The target is an acetyltransferase (GNAT) family protein from Actinomycetes, possibly a single domain of it, and the binder is an antibody Fv. All structures and binding outcomes here are computational predictions, and none comes from an assay.

Target sequence: MIHRVSAAEPRLLTLAVRRFGGGGTGAAAFTATPGTIAFVAADGDDVQGWCWGYLLPRPDGTSMLYLHNLEVAPQHRRRGVGRGLLSAFLQAGVRAGARTMFLITGEHNTAARRLYESMGAGLATQGPTVNYWFVLPATE

Starting design: VH: QVQLKESGPGLVAPSQSLSITCTVSGFSVTSYNVHWVRQPPGKGLEWLGVIFNTGGTDYNSALMSRLSINRDNSKSQVFLKLNSLQTDDTAIYYCARMLMSGFLPFGYWGQGTLVTVSA VL: DIQMTQSPASLSASVGETVTITCRASENIYNLLAWYQHKQGKSPQLLVYNADLLLEGVPSRFSGSGSGTQFSLKINSLQPEDFGSYYCQHSASEPWTFGGGTKLEIK

The predicted pose of the binder on its target:
């Protein structure tokens, strides 16, 4: 079953963080933050997959959707969990007024690329891009 | 206005190959996935396969040894080829486009073209 | 492959009646289910996507429901233009199988 996680009911997101994210206690704060969107695929407490990301308002008043992470447990792959999660995430973004979504995946991650393409995702029209990272200092 | 139109041979002999062209307008084949569906006489709808906007394909496993889907982006055309025809390949063949990016059902359909496989 | 069992195969009803068509998937397809209307001599037309979302322009007397493996299409207050065939379809995994169809006839 695909569940939208909210600040009122963050428990499934906490379980998903343990399964896929290595632990932590940020699920309630994440769901309370405006613009966050998360879904968990679960059968009771058996977490099968998750996805999360953001609705990103732009200065011109439009919004775009960003899928930061989508993961499916190995034993649940190729059974529609990934499509179910992605469909729910996209539907939530459309309801919130987003007209586009972007995501980043590894160039050689064939399984993820196949999922996204099967759902009609295309490559950036501006051409190939690279992504850069800054590692920022901790605050005191 | 989104439109799809199938063009096929009408009558084809068994053991030969079927080729159908889907000509589209109102969208680019590089922006949306295009699917093929058929309906044998008196029977239900059968999904055949898809060509992704990126050019990748996927096929109904029951037909994948005989079926290929290709496209010509500059002509706005998608092609279905089905080899080693049998009489039970007689059907109305449709091409269809996904509703919108990220929403999988077929929101736009061609009018269909009847193909009869008979000696 | 995921098998879609649609019932009934045919249904007779009068204008003004309410009918329900059901569709069962052999495995969990979440909400990845669509309903189509197919009138003889025309192309199929999408009615419902994601199990319960009505396509813009489709009359509100149509409604979809269900998730997982059990799904329904309900048509309230049948009109003359509603008679024809109805199909469900999943998109959870390849192949994207259709149900066997329901022929809705005027009685």
């Amino acid at each position: 079953m695909i569940h939208r996680v909210s600040a009122a009911e963050p428990r499934l997101l906490t379980l998903a963080v343990r399964r896929f994210g290595g632990g932590g206690t940020g699920a309630a704060a994440f769901t309370a933050t405006p613009g966050t969107i998360a879904f968990v695929a679960a059968d009771g407490d058996d977490v099968q997959g998750w996805c999360w990301g953001y609705l990103l308002p732009r200065p011109d008043g439009t919004s775009m959707l960003y899928l930061h992470n989508l993961e499916v447990a190995p034993q649940h792959r190729r059974r529609g969990v990934g499509r179910g999660l992605l469909s729910a995430f996209l539907q939530a973004g459309v309801r919130a007024g987003a007209r586009t979504m972007f995501l980043i995946t590894g160039e050689h991650n064939t399984a993820a690329r196949r999922l996204y393409e099967s759902m009609g995702a295309g490559l950036a029209t501006q051409g190939p891009t690279v992504n850069y990272w800054f590692v920022l200092p901790a605050t005191e | 206005q989104v439109q799809l139109k199938e063009s096929g041979p009408g009558l084809v002999a068994p053991s030969q190959s079927l080729s159908i062209t889907c000509t589209v307008s109102g969208f680019s084949v590089t922006s949306y996935n295009v699917h093929w569906v058929r309906q044998p006489p008196g029977k239900g709808l059968e999904w055949l396969g898809v060509i992704f906007n990126t050019g990748g394909t996927d096929y109904n496993s029951a037909l994948m040894s005989r079926l290929s889907i290709n496209r010509d982006n500059s002509k706005s055309q998608v092609f279905l080829k089905l080899n080693s025809l049998q009489t039970d390949d007689t059907a109305i063949y449709y091409c269809a486009r996904m509703l919108m990016s990220g929403f999988l059902p077929f929101g736009y359909w061609g009018q269909g073209t009847l193909v009869t496989v008979s000696a | 492959d995921i098998q879609m069992t649609q019932s009934p195969a045919s249904l007779s009803a009068s204008v003004g009646e309410t009918v329900t068509i059901t569709c069962r998937a052999s495995e969990n397809i979440y909400n990845l289910l669509a309903w189509y209307q197919h009138k003889q001599g025309k192309s199929p037309q999408l009615l419902v996507y994601n199990a319960d979302l009505l396509l813009e322009g489709v009359p509100s007397r149509f409604s979809g429901s269900g998730s997982g493996t059990q799904f329904s299409l309900k048509i309230n207050s049948l009109q003359p233009e509603d008679f024809g065939s109805y199909y469900c379809q999943h998109s959870a995994s390849e192949p994207w199988t259709f149900g066997g169809g329901t022929k809705l006839e005027i009685k």

Residues are numbered sequentially along each chain, not by an antibody numbering scheme. The heavy chain sits against the target's Arg114–Met119 helix and the following loop, where it hydrogen-bonds to the backbone of Gly120 and Ala121. The light chain lies along the helix carrying target Arg83, Ser87 and Gln91, with light-chain Glu94 forming a salt bridge to Arg83. Each step is compared with the baseline, the best design up to that point.

## Step 1: light-chain L53D

Leu53, in CDR-L2, only grazes target Gln91. With L53D, the binder likely ranks alongside the baseline, which stays. Aspartate also just brushes Gln91, and light-chain Asn50 loses its hydrogen bond to that residue. The position seems too peripheral for charge to matter.

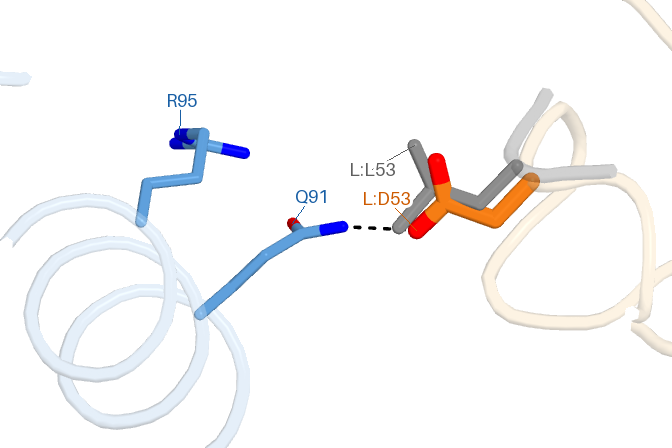
Light-chain L53D near target Gln91 and Arg95, with the old side chain gray, the new one orange and target residues blue. Dashes in these pictures mark polar contacts in a single prediction; some don't hold up in repeat predictions, and the text doesn't count them.

## Step 2: heavy-chain T57S

Thr57, in CDR-H2, hydrogen-bonds through its backbone to target Arg114. T57S leaves predicted binding as is and is not kept. Serine retains the bond, which presumably has no need of threonine's methyl group.

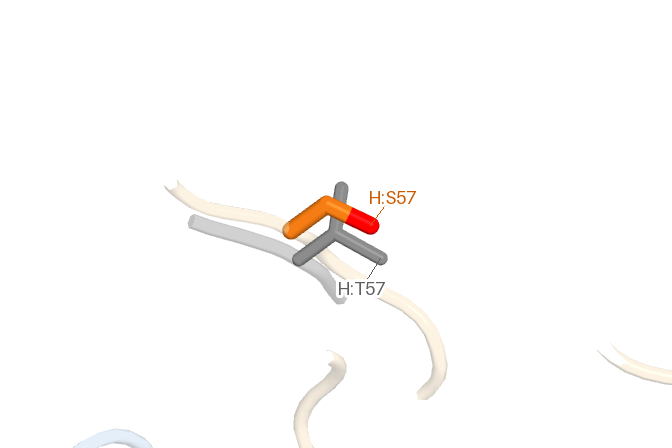
Heavy-chain T57S, with no target residue close enough to draw.

## Step 3: heavy-chain M98L

Met98, in CDR-H3, rests against target Met119 and Gly120. For the M98L variant, we'd expect weaker binding than the baseline's, so methionine stays. Leucine only skims target Ser118, Met119 and Gly120, and its shorter reach may cost packing here.

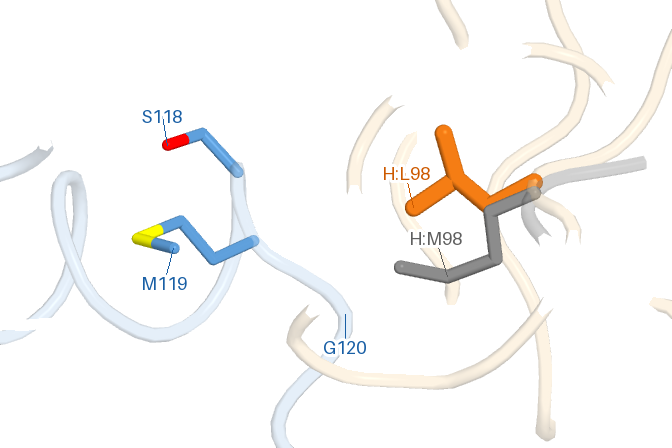
Heavy-chain M98L beside target Ser118, Met119 and Gly120.

## Step 4: heavy-chain F52D / light-chain A92W

Heavy-chain Phe52 lies against target Arg114, Glu117 and Ser118, while light-chain Ala92 grazes Gly80 and Arg83. Assuming the binder acquires both edits, the complex is predicted to be far less stable, and the pair is dropped. No reliable binding mode emerges. Aspartate removes an aromatic surface and brings negative charge near Glu117, and tryptophan may crowd the target, but their effects cannot be separated.

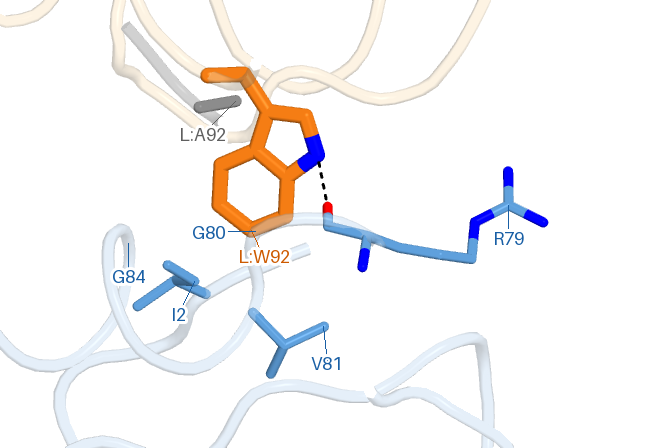
Light-chain A92W with target Ile2, Arg79, Gly80, Val81 and Gly84.

## Step 5: heavy-chain G102R/L104Y

In CDR-H3, Gly102 makes a backbone-to-backbone hydrogen bond with target Met119, and Leu104 packs against the same residue. It would seem that G102R/L104Y leaves predicted affinity far lower, so the baseline stands. The variant has no dependable placement on the target. Either larger side chain could prevent this close approach.

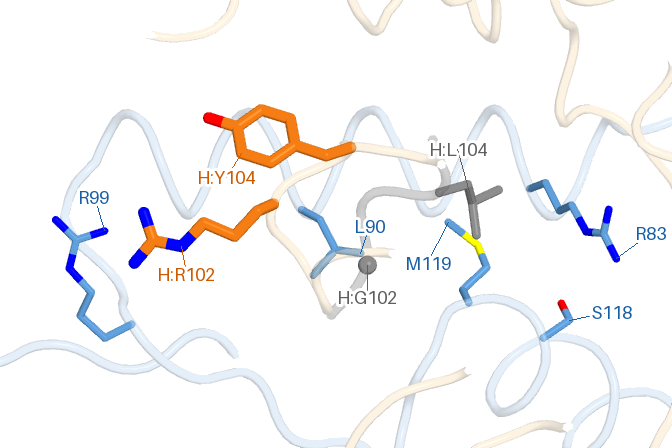
Heavy-chain G102R/L104Y laid onto the earlier design's pose, with target Arg83, Leu90, Arg99, Ser118 and Met119.

## Step 6: light-chain N31D

Asn31, in CDR-L1, lightly touches target Ser87 and Gln91. With N31D tried, binding rises, per the model, and the edit enters the baseline. Asp31 hydrogen-bonds to Gln91, while light-chain Asn50 gives up its own bond there. A carboxylate is a stronger acceptor than an amide, which may make the exchange favorable.

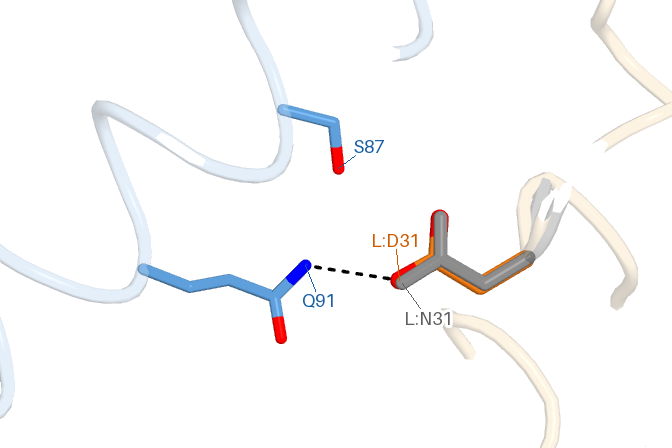
Light-chain N31D beside target Ser87 and Gln91.

## Step 7: light-chain N28T

Asn28, in CDR-L1, brushes target Met1 and Arg79. With N28T, the binder likely ranks level with the baseline, which is retained. Threonine makes no lasting contact, suggesting that the original touches contribute little.

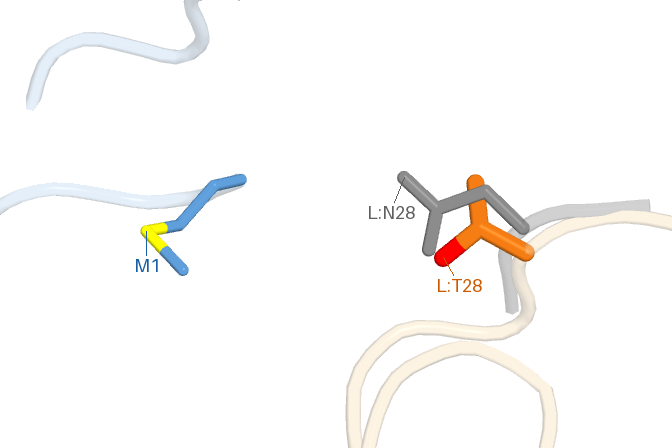
Light-chain N28T near target Met1.

## Step 8: heavy-chain G102W

This edit changes only Gly102, the backbone partner of target Met119. G102W greatly weakens predicted binding and is discarded. The modelled complex has no well-defined arrangement. Together with step 5, this suggests that the position has no room for bulk, or needs a backbone conformation that glycine adopts most easily.

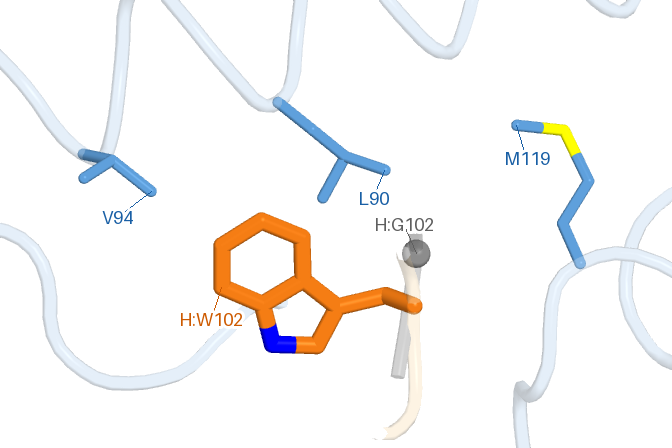
Heavy-chain G102W with target Leu90, Val94 and Met119.

## Step 9: light-chain S93T

Ser93, in CDR-L3, has only glancing contact with target Arg78 and Arg83. For the S93T variant, we'd expect stronger binding, and it becomes the baseline. Thr93 packs against Arg79, probably helped by its added methyl group. Light-chain Ala92 gains a backbone hydrogen bond to Arg83, and Asp31 replaces Asn50 in bonding to target Ser87, although heavy-chain Phe103 loses its packing against Gln91.

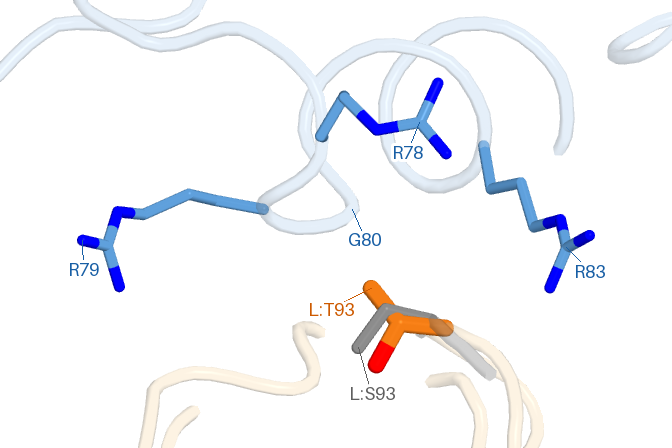
Light-chain S93T among target Arg78, Arg79, Gly80 and Arg83.

## Step 10: heavy-chain M98I

In the current baseline, Met98 packs against target Gly120 alone. Assuming the binder acquires M98I, the modelled complex is about as stable as before, and the edit is not kept. Isoleucine only grazes Gly120. Methionine may have less packing to lose than in step 3, but the contacts do not settle why the two branched residues fare differently.

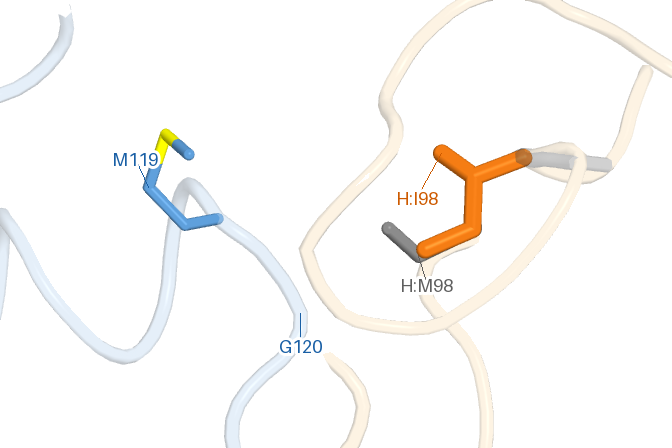
Heavy-chain M98I beside target Met119 and Gly120.

## Step 11: heavy-chain F52R

Phe52, in CDR-H2, now rests on target Glu117 and Ser118. F52R would seem to leave predicted affinity much lower, so phenylalanine stays. Arginine keeps that packing but places positive charge close to target Arg114, and light-chain Asp31 loses its bonds to Ser87 and Gln91. Repulsion is a plausible cause. With Arg114 and Glu117 both nearby, either charge may be unwelcome, which also fits step 4.

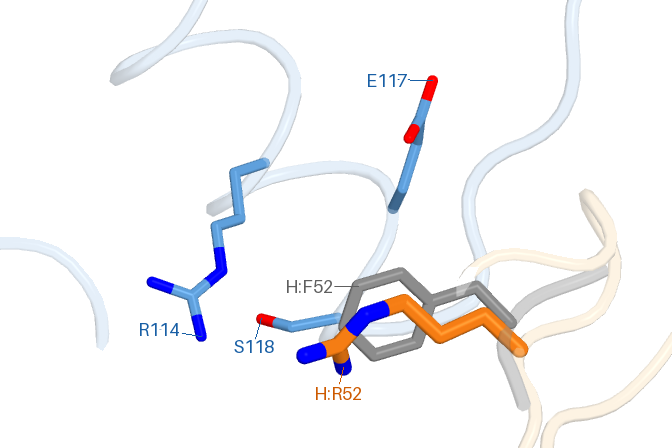
Heavy-chain F52R with target Arg114, Glu117 and Ser118.

## Step 12: heavy-chain V29L

Val29, in CDR-H1, makes no sustained contact with the target. With V29L tried, modelled binding holds steady, and the baseline is unchanged. Leucine also stays clear of the target, consistent with a conservative swap outside the interface.

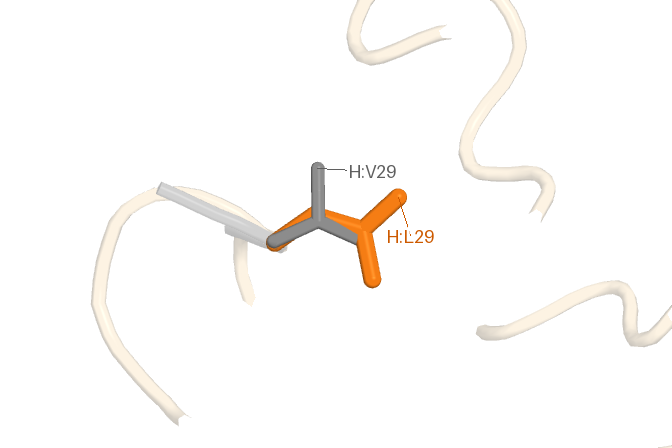
Heavy-chain V29L, with no target residue near enough to show.

## Step 13: heavy-chain L104V

Leu104 packs against target Met119. With L104V, the binder likely ranks below the baseline, and leucine is retained. Valine appears too short to reach the target. Heavy-chain Ser101 also loses its hydrogen bond to the Gly120 backbone, and new packing by heavy-chain Phe103 on Leu90 and Gln91 apparently fails to compensate.

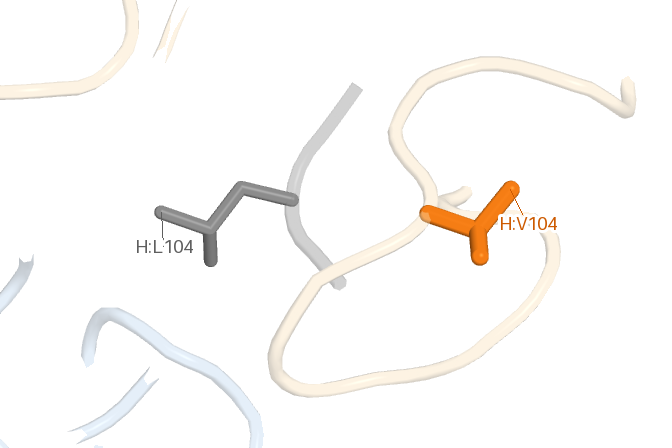
Heavy-chain L104V with the old binder laid onto the new pose and no target residue close enough to draw.

## Step 14: heavy-chain M100A/P105A

Met100 and Pro105 lie in CDR-H3, neither in steady contact with the target. M100A/P105A strengthens predicted binding, and both edits join the baseline. The alanines make no steady contact either. Heavy-chain Met98 regains its packing on Met119 and light-chain Asn50 its bond to Ser87, while light-chain Glu27 loses a salt bridge to Arg79 and Ala92 its bond to Arg83. The loop may settle more favorably, but the contacts offer no clear explanation, and neither edit can be credited alone.

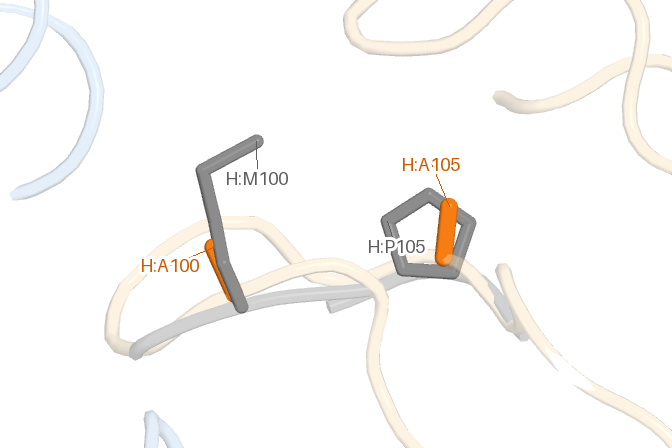
Heavy-chain M100A/P105A, with no target residue within drawing range.

## Step 15: heavy-chain V29L/G107A

Neither Val29 in CDR-H1 nor Gly107 in CDR-H3 has a lasting target contact. For V29L/G107A, we'd expect binding on par with the baseline's, and the pair is not adopted. Both new residues stay off the target. Heavy-chain Met98 loses its packing and Ser101 trades its Gly120 hydrogen bond for packing, perhaps offset by the restored salt bridge from light-chain Glu27 to Arg79.

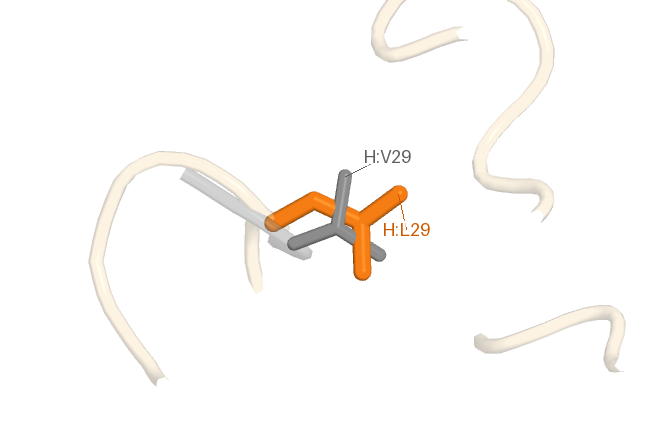
Heavy-chain V29L, with no target residue close enough to appear.

## The resulting design

The best design carries light-chain N31D/S93T and heavy-chain M100A/P105A. It is predicted to bind far better than the starting design, and its interface is modelled with confidence.

Final design: VH: QVQLKESGPGLVAPSQSLSITCTVSGFSVTSYNVHWVRQPPGKGLEWLGVIFNTGGTDYNSALMSRLSINRDNSKSQVFLKLNSLQTDDTAIYYCARMLASGFLAFGYWGQGTLVTVSA VL: DIQMTQSPASLSASVGETVTITCRASENIYDLLAWYQHKQGKSPQLLVYNADLLLEGVPSRFSGSGSGTQFSLKINSLQPEDFGSYYCQHSATEPWTFGGGTKLEIK

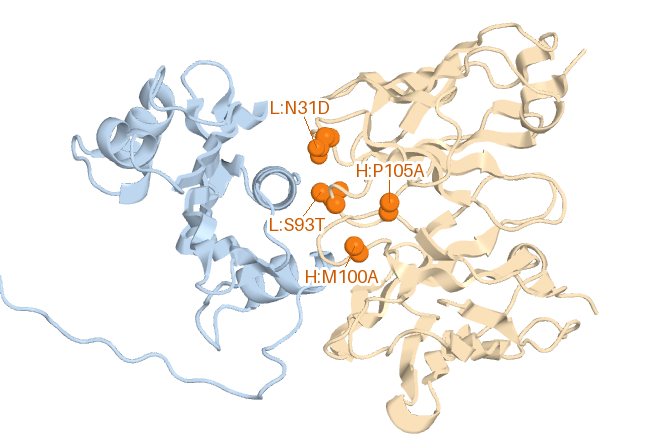
The whole final complex, with the target pale blue, the binder pale orange and side chains that differ from the start as orange spheres.

## What the target favors

Around target Arg114–Ala121, the predictions favor close, uncharged contacts from the heavy chain: phenylalanine at 52, glycine at 102 and leucine at 104 to reach Met119. Methionine suits position 98, though isoleucine is tolerated in a later baseline. Heavy-chain Asn33, Asn53 and Ser101 bond to the target backbone and Thr54 to Glu117, while Phe103 rests on Val94, but these positions are untested. Alanines at 100 and 105 are favored as a pair.

On the light chain, the predictions favor aspartate at 31 to accept a hydrogen bond from target Gln91, and threonine at 93 to pack against Arg79. Light-chain Tyr30, Leu32, Asn50, Ser91 and Glu94, also untested, supply the remaining packing and polar contacts, including the salt bridge to Arg83.

The changes to avoid, by these predictions, are bulk at heavy-chain 102, a shorter side chain at 104, leucine at 98 and charge at 52, most clearly a positive one beside target Arg114.